# Nanobody variants against a HicB-like antitoxin

The target is a bacterial HicB-like antitoxin of toxin-antitoxin system domain-containing protein.

Target sequence: MAKKSMRYTATDGKMVLVLEVAEEGGFTVTAPFIPGLDTEAETLEEAFAMAKDCAAALKSARAQMARRRKRISRSDTR

Starting nanobody, numbered sequentially along the chain: QVQLVESGGGLVQPGRSLRLSCAASGYTFSRRGLAWYRQAPGKQRELVASITYNGMTLYADSVKGRFTISRDNGKNTVYLQMNSLKPEDTAVYYCNVHGLPYWGQGTQVTVSS

The two are predicted to dock like this:
């Protein structure tokens, strides 16, 4: 059986994060409802600050990709 | 000086509930969070749940959905509601203000048939 780090679930009322204790201290941070969010933090407050920045960047990148796919799709239907 | 007094522990059967209280004195509430830790015999003290000044919460996955941390700023008290208790929850429970090394005597929780 693989050894398991302590794992925590946190919320600020809007976002849900999973924090796992890292070997060197601090936490690795992921979000079960935001695919691709992966960051690190030393505190719970920092975890949410870093996660919000990451989530905004991911959302922007995905919106740009969606707009590019729409243009390509309209071009194909000609 | 900061003093933290835990209470509300006891011996209960599996599946039952307990509510722990932590009364703080000598501490001016600030932007620091409060947390519950537990320590079973022969094990390291582990974080169970925490709550920040602005209401962010964190729970160990082993207690998520069963335990609820809350605070009452008017009474300078933090609570841990423990539902659906299991034998593996048996430990001495401590509360702590984040960043302070104060550990009181704690309150014993024993979950056994």
């Amino acid at each position: 059986m693989a050894k398991k780090s302590m794992r925590y679930t946190a919320t600020d009322g809007k976002m849900v994060l999973v924090l796992e204790v890292a070997e060197e201290g601090g936490f690795t941070v992921t979000a079960p409802f935001i695919p691709g969010l992966d960051t690190e933090a030393e505190t719970l407050e920092e975890a949410f600050a870093m996660a919000k920045d990451c989530a905004a960047a991911l959302k922007s990148a995905r919106a740009q990709m969606a707009r590019r796919r729409k243009r390509i799709s309209r071009s194909d239907t000609r | 000086q900061v003093q933290l007094v835990e209470s509300g522990g006891g011996l209960v059967q599996p599946g039952r509930s307990l509510r722990l209280s932590c009364a703080a004195s000598g501490y001016t509430f600030s932007r620091r969070g409060l947390a519950w830790y537990r320590q079973a015999p022969g094990k390291q003290r582990e974080l169970v749940a925490s709550i920040t000044y602005n209401g962010m919460t964190l729970y160990a996955d082993s207690v998520k959905g069963r335990f609820t941390i809350s605070r009452d700023n008017g009474k300078n008290t933090v609570y841990l509601q423990m539902n659906s208790l299991k034998p593996e929850d048996t430990a001495v429970y401590y509360c702590n203000v984040h960043g302070l090394p104060y550990w009181g005597q704690g309150t014993q929780v024993t979950v056994s048939s």

All structures and outcomes below are computed predictions, and none has been checked by experiment.

1. The first candidate carries Y59→I in CDR2, where the tyrosine forms a backbone hydrogen bond with target strand residue T9. The calculation favors the change, and it is kept. I59 preserves the bond and adds side-chain contact with T9. Binder D61 gains contact with target Y8, while binder E46 and L58 lose target M6 and A10, respectively. A β-branched residue suits an extended backbone and may steady the pairing of the two strands.

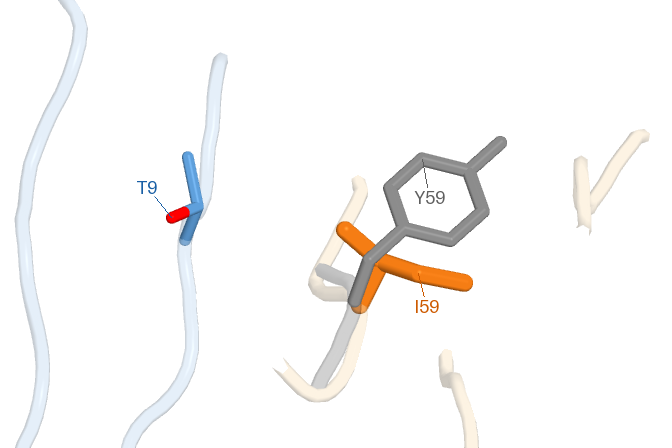
Y59→I beside target T9, with the old side chain in gray, the new one in orange and target residues in blue. The close-ups each come from a single predicted structure, whose polar contacts are dashed; the text goes by what most predictions agree on, which may be fewer bonds.

2. L58→F replaces a CDR2 leucine that rests against target Y8 and L44. Predicted affinity is much lower, and L58 stays. No reliable binding arrangement emerges, so the new contacts are unknown. The rigid ring may fit poorly between the target's strand and helix.

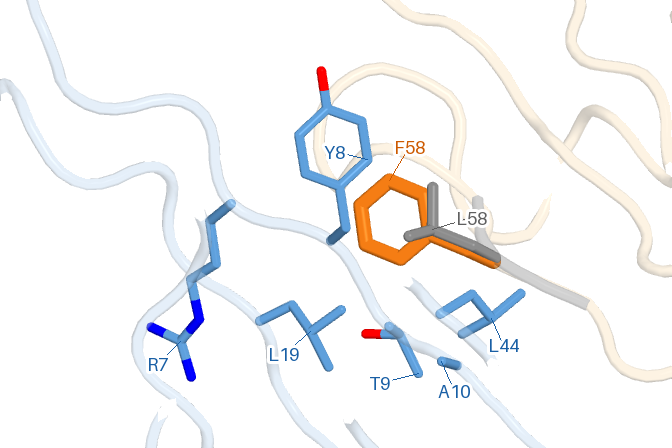
L58→F overlaid on the earlier design's pose, among target residues including Y8, A10, L19 and L44.

3. In CDR2, T57→N alters a residue whose backbone hydrogen-bonds to that of target T11. Predicted affinity is essentially unchanged, so T57 remains. Asparagine keeps the bond, although binder T52 loses contact with target L44 and binder I59 no longer leans on target T9. The tolerance probably arises because the bond needs only main-chain atoms.

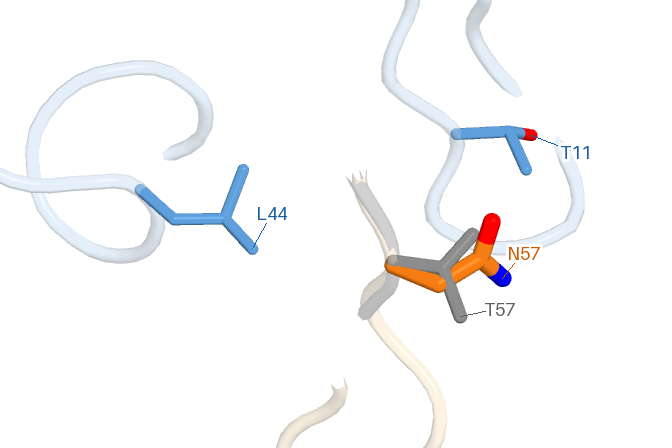
T57→N with target T11 and L44.

4. The CDR2 change S50→N enlarges a serine that only grazes target helix residue L44. This candidate is favored and becomes the best design so far. N50 sits against L44, and binder R31 forms a salt bridge with target E45. Side-chain contacts from binder T52 to target E45 and binder I59 to target T9 disappear. The slightly longer side chain likely fills a gap beside L44.

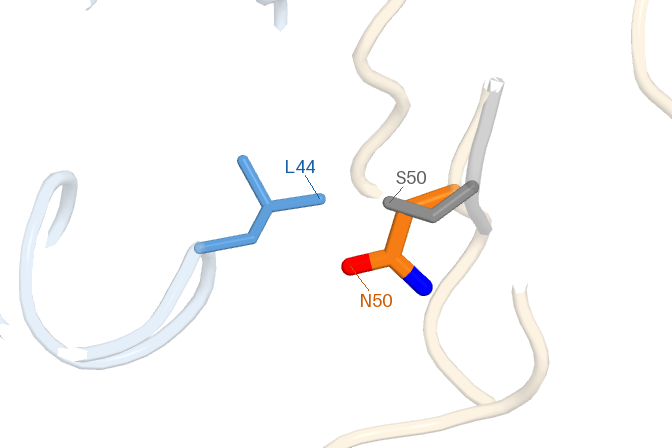
S50→N next to target L44.

5. H98→R replaces the CDR3 histidine lying against T43, in a target loop. The calculation disfavors it, and H98 stays. The arginine finds no stable partner, and binder N50 loses target L44, although binder I59 regains its side-chain contact with target T9. In this setting, the flexible side chain may leave the region around T43 and L44 less well supported.

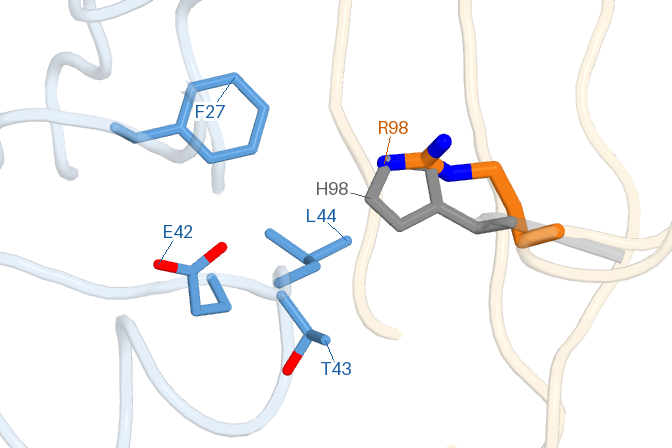
H98→R near target F27, E42, T43 and L44.

6. R31→L exchanges a CDR1 arginine that both touches target E45 and forms a salt bridge with it. The calculation is indifferent, and R31 is retained. Leucine hardly reaches E45 and cannot pair with its charge. The salt bridge therefore seems to contribute little, as is common when water competes for both partners.

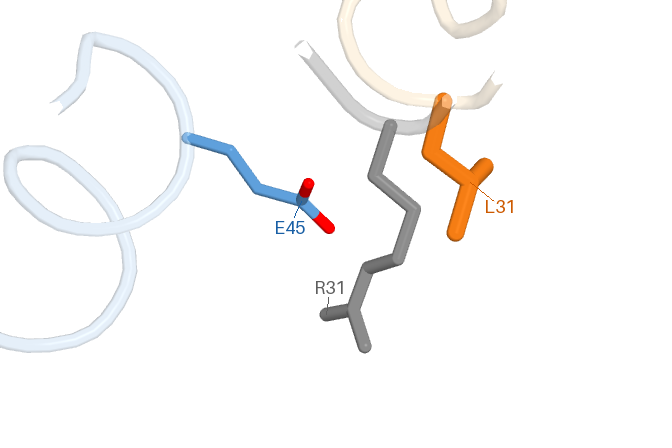
R31→L opposite target E45.

7. The next candidate has M56→I in CDR2, where methionine spans target D12, L44, E45 and F48. Predicted affinity is lower, so the change is dropped. Isoleucine keeps D12, L44 and F48 but misses E45, and binder R31 loses its salt bridge. Since removing that bridge was tolerated in candidate 6, a likelier cause is branching near the backbone, which may sit awkwardly against the target helix.

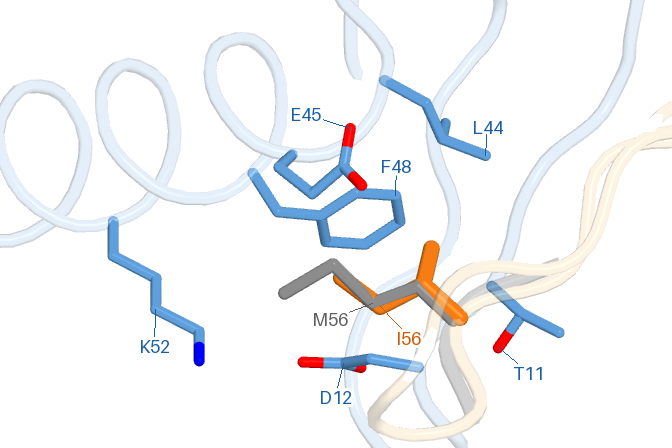
M56→I among target residues including D12, L44, E45 and F48.

8. N50→Y puts an aromatic ring in place of the asparagine that contacts target L44. The result is disfavored, and N50 stays. Tyrosine still meets L44, but binder T52 loses that residue and the R31 salt bridge breaks, while binder I59 regains side-chain contact with target T9. Together with candidate 4, this suggests room for a medium-sized side chain, with a large ring displacing its neighbors.

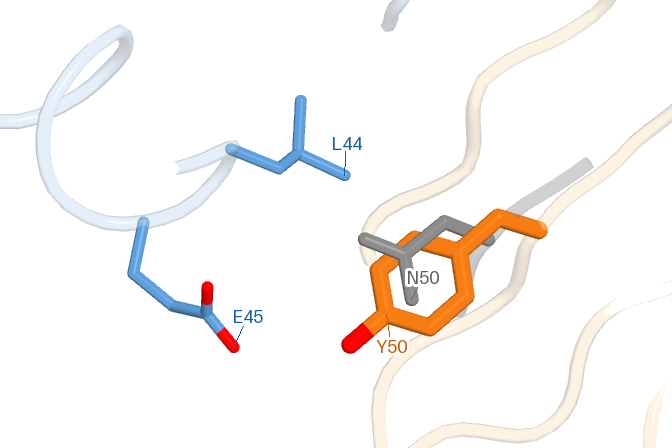
N50→Y with target L44 and E45.

9. H98→W again replaces the histidine that touches target T43. Predicted affinity stays about level, and the change is not adopted. Tryptophan reaches target F27, T43 and L44, but binder N50 loses its hold on L44. The new contacts may simply compensate for the lost one.

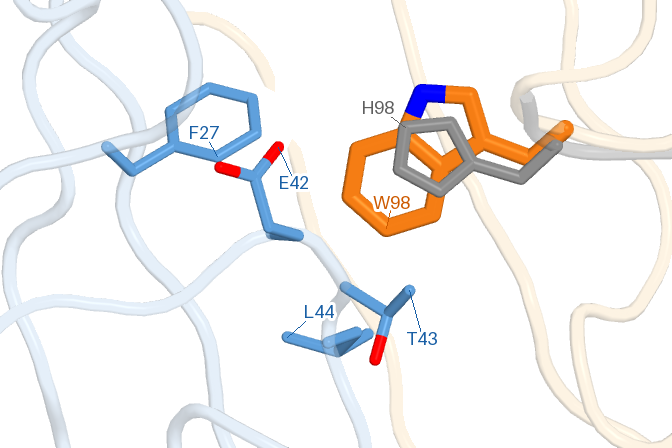
H98→W near target F27, E42, T43 and L44.

10. L58→F is tested again, now in a design containing N50, with the leucine still against target Y8 and L44. The calculation strongly disfavors it, and L58 is retained. Once more, the model cannot place the binder with confidence. The added N50 evidently does not rescue a ring at this position.

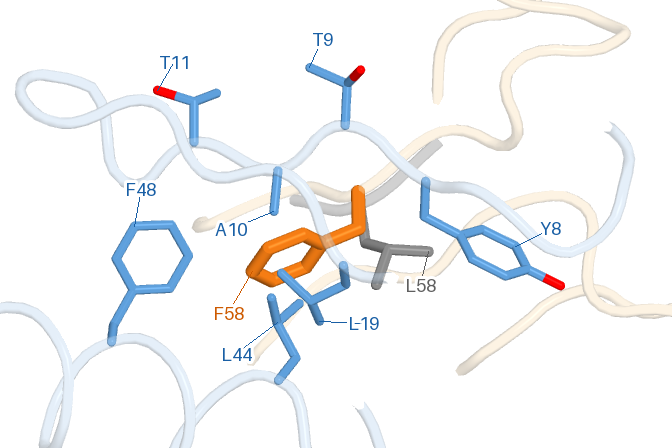
L58→F superimposed on the earlier design's pose, with target residues including Y8, A10, L19, L44 and F48.

11. M56→H introduces a polar ring where methionine contacts target D12, L44, E45 and F48. Predicted affinity falls sharply, and the candidate is set aside. Histidine retains only D12 and F48. Binder R31 loses its salt bridge, while binder T52 picks up target E45. A rigid, polar ring may be hard to accommodate beside the nonpolar L44 and F48.

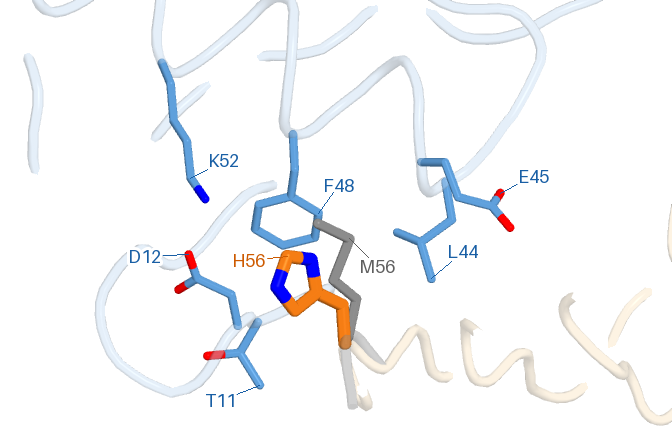
M56→H among target residues including D12, L44, E45 and F48.

12. This candidate combines T28→S and R32→D in CDR1 with M56→A and H98→R. Beforehand, T28 has no stable target contact, R32 just brushes target T43, M56 spans target D12, L44, E45 and F48, and H98 touches T43. Predicted affinity is higher, and all four changes pass into the best design so far. S28 remains free, D32 lies near the like-charged target E45, A56 keeps only D12 and F48, and R98 now contacts T43. These contacts do not explain the gain, and no single change can be credited. H98→R was disfavored alone, so its effect may depend on its surroundings.

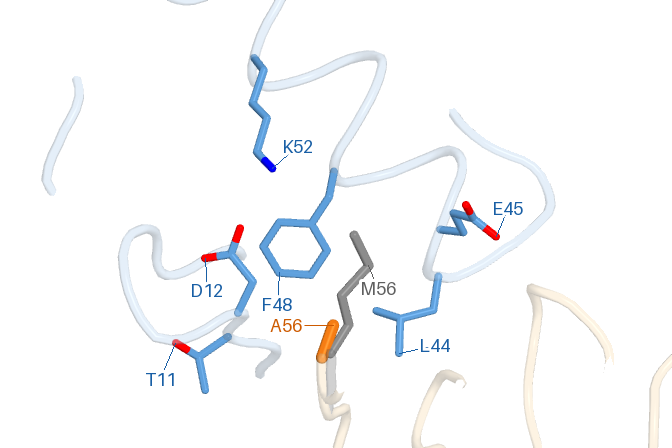
M56→A among target residues including D12, L44, E45 and F48.

13. D32→H, Y53→T, T57→P and L58→D are made together. D32 is close to target E45, Y53 in CDR2 has no lasting contact, T57 bonds to the backbone of target T11, and L58 lies against target Y8 and L44. The combination is heavily disfavored, and none of it is kept. The calculation finds no dependable placement for the binder. Proline lacks a backbone NH and could disrupt strand pairing, while aspartate would bring charge into a nonpolar site, but the four effects cannot be separated.

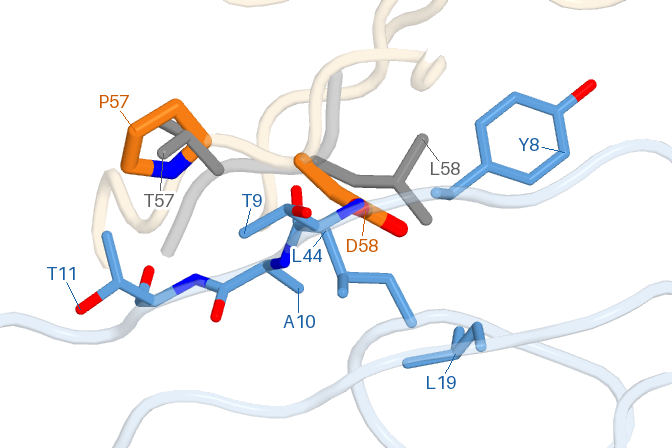
L58→D and T57→P laid over the earlier design's pose, with target residues including Y8, A10, T11 and L44.

14. L58→I swaps the leucine against target Y8 and L44 for its isomer. Predicted affinity is far lower, so L58 stays. Isoleucine touches Y8 and L44 as well as target A10 and L19, and binder I59 regains side-chain contact with target T9. The extra contacts do not account for the loss. Taken with the phenylalanine results, it suggests that the site depends on leucine's particular shape, beyond its nonpolar character.

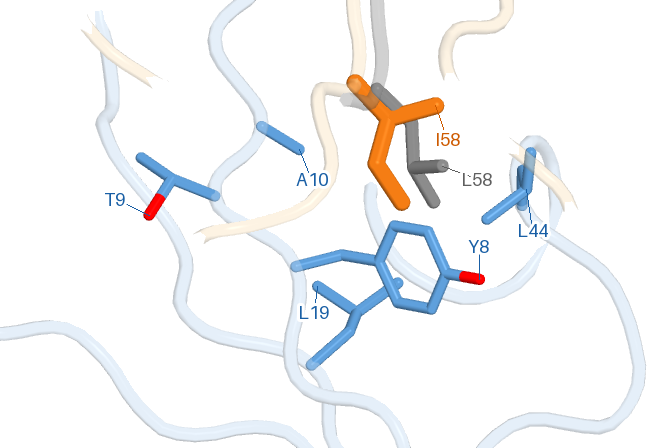
L58→I among target Y8, T9, A10, L19 and L44.

15. S30→D adds a negative charge at a CDR1 position with no persistent target contact. The calculation shows no clear preference, and S30 remains. Aspartate also stays clear of the target, which probably explains the tolerance. Binder L58 gains contact with target A10 without evident benefit.

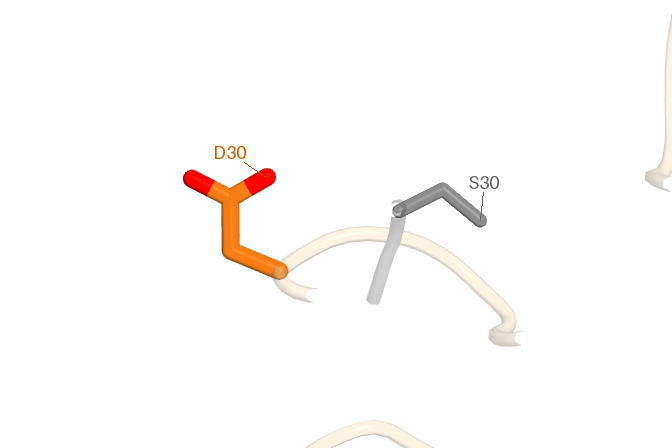
S30→D, with no target residue close enough to show.

16. In CDR2, G55→S adds a side chain to a glycine that does not engage the target. Predicted affinity is about the same, and G55 is kept. Serine makes no stable contact either, and the loop appears to have room for it.

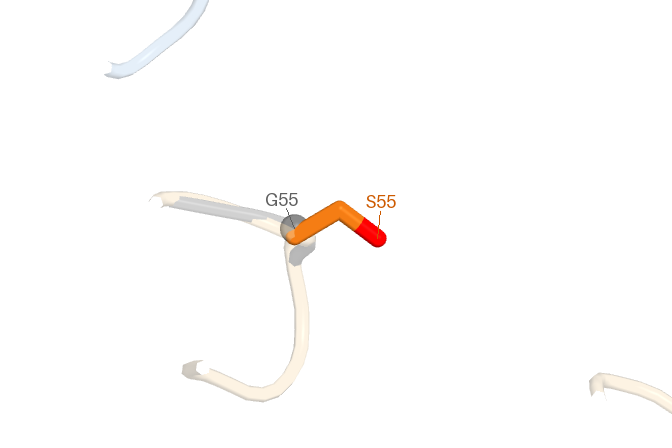
G55→S, with no target residue near enough to be drawn.

17. R31→K keeps the positive charge of the arginine paired with target E45. The candidate is neither favored nor disfavored, so R31 stays. Lysine only skims E45 and forms no salt bridge. As with leucine, the result suggests that this charge pair is dispensable.

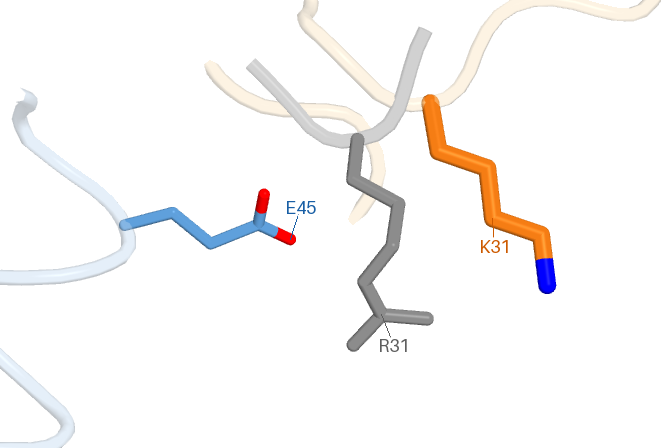
R31→K opposite target E45.

18. Y53→F removes the hydroxyl from a CDR2 tyrosine that lacks a steady target partner. Predicted affinity hardly moves, and Y53 is retained. Phenylalanine is similarly unengaged, so the hydroxyl probably has no role at the interface.

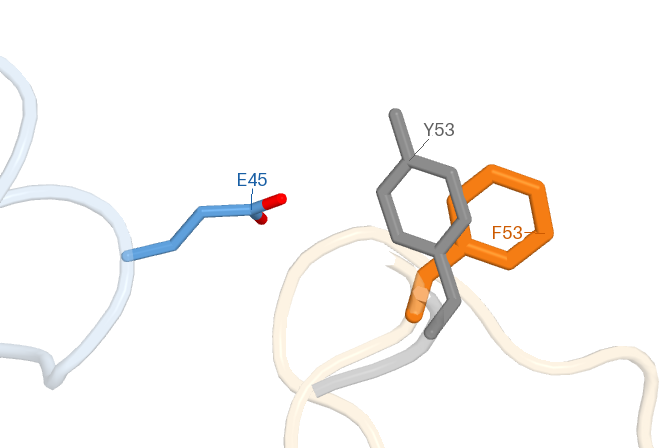
Y53→F with target E45.

The best design overall is candidate 12, which carries T28→S, R32→D, S50→N, M56→A, Y59→I and H98→R. The calculation favors it strongly over the starting nanobody, and its interface is predicted with moderate confidence.

Final sequence: QVQLVESGGGLVQPGRSLRLSCAASGYSFSRDGLAWYRQAPGKQRELVANITYNGATLIADSVKGRFTISRDNGKNTVYLQMNSLKPEDTAVYYCNVRGLPYWGQGTQVTVSS

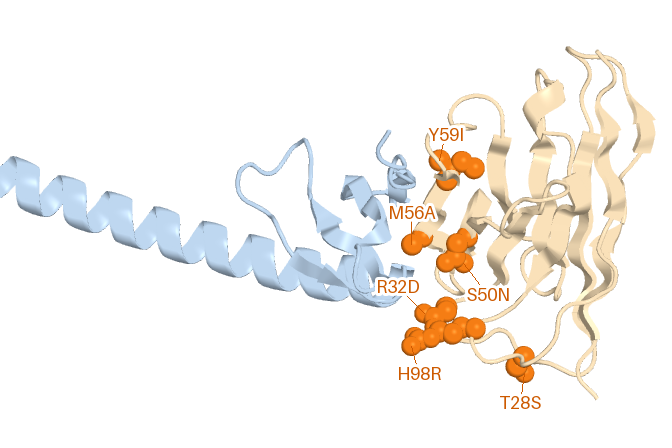
The final complex, with the target in pale blue, the binder in pale orange and side chains that differ from the start as orange spheres.

For this target, the predictions favor a binder that pairs with the strand from R7 to T11 and covers the adjacent helix at L44 and F48. Binder T57, I59 and D61 make backbone hydrogen bonds to target T11, T9 and R7, respectively. Position 57 accepts threonine or asparagine, and position 59 prefers isoleucine to tyrosine. The framework adds a salt bridge from D61 to target R7, hydrogen bonds from D61 and K64 to target T9, and contacts from L47 and A60 to target Y8, although these positions were never varied.

Among the binder side chains tested, the calculation is most insistent on leucine at 58, against target Y8 and L44. It prefers the medium-sized asparagine at 50, also against L44. Position 56 accommodates methionine or, within the favored combination, alanine, and arginine at 98 is likewise supported only in that combination. The single changes at 30, 31, 53 and 55 make little predicted difference. The results argue against phenylalanine or isoleucine at 58, tyrosine at 50, and isoleucine or histidine at 56. Here, a well-fitting shape appears to matter more than additional contacts.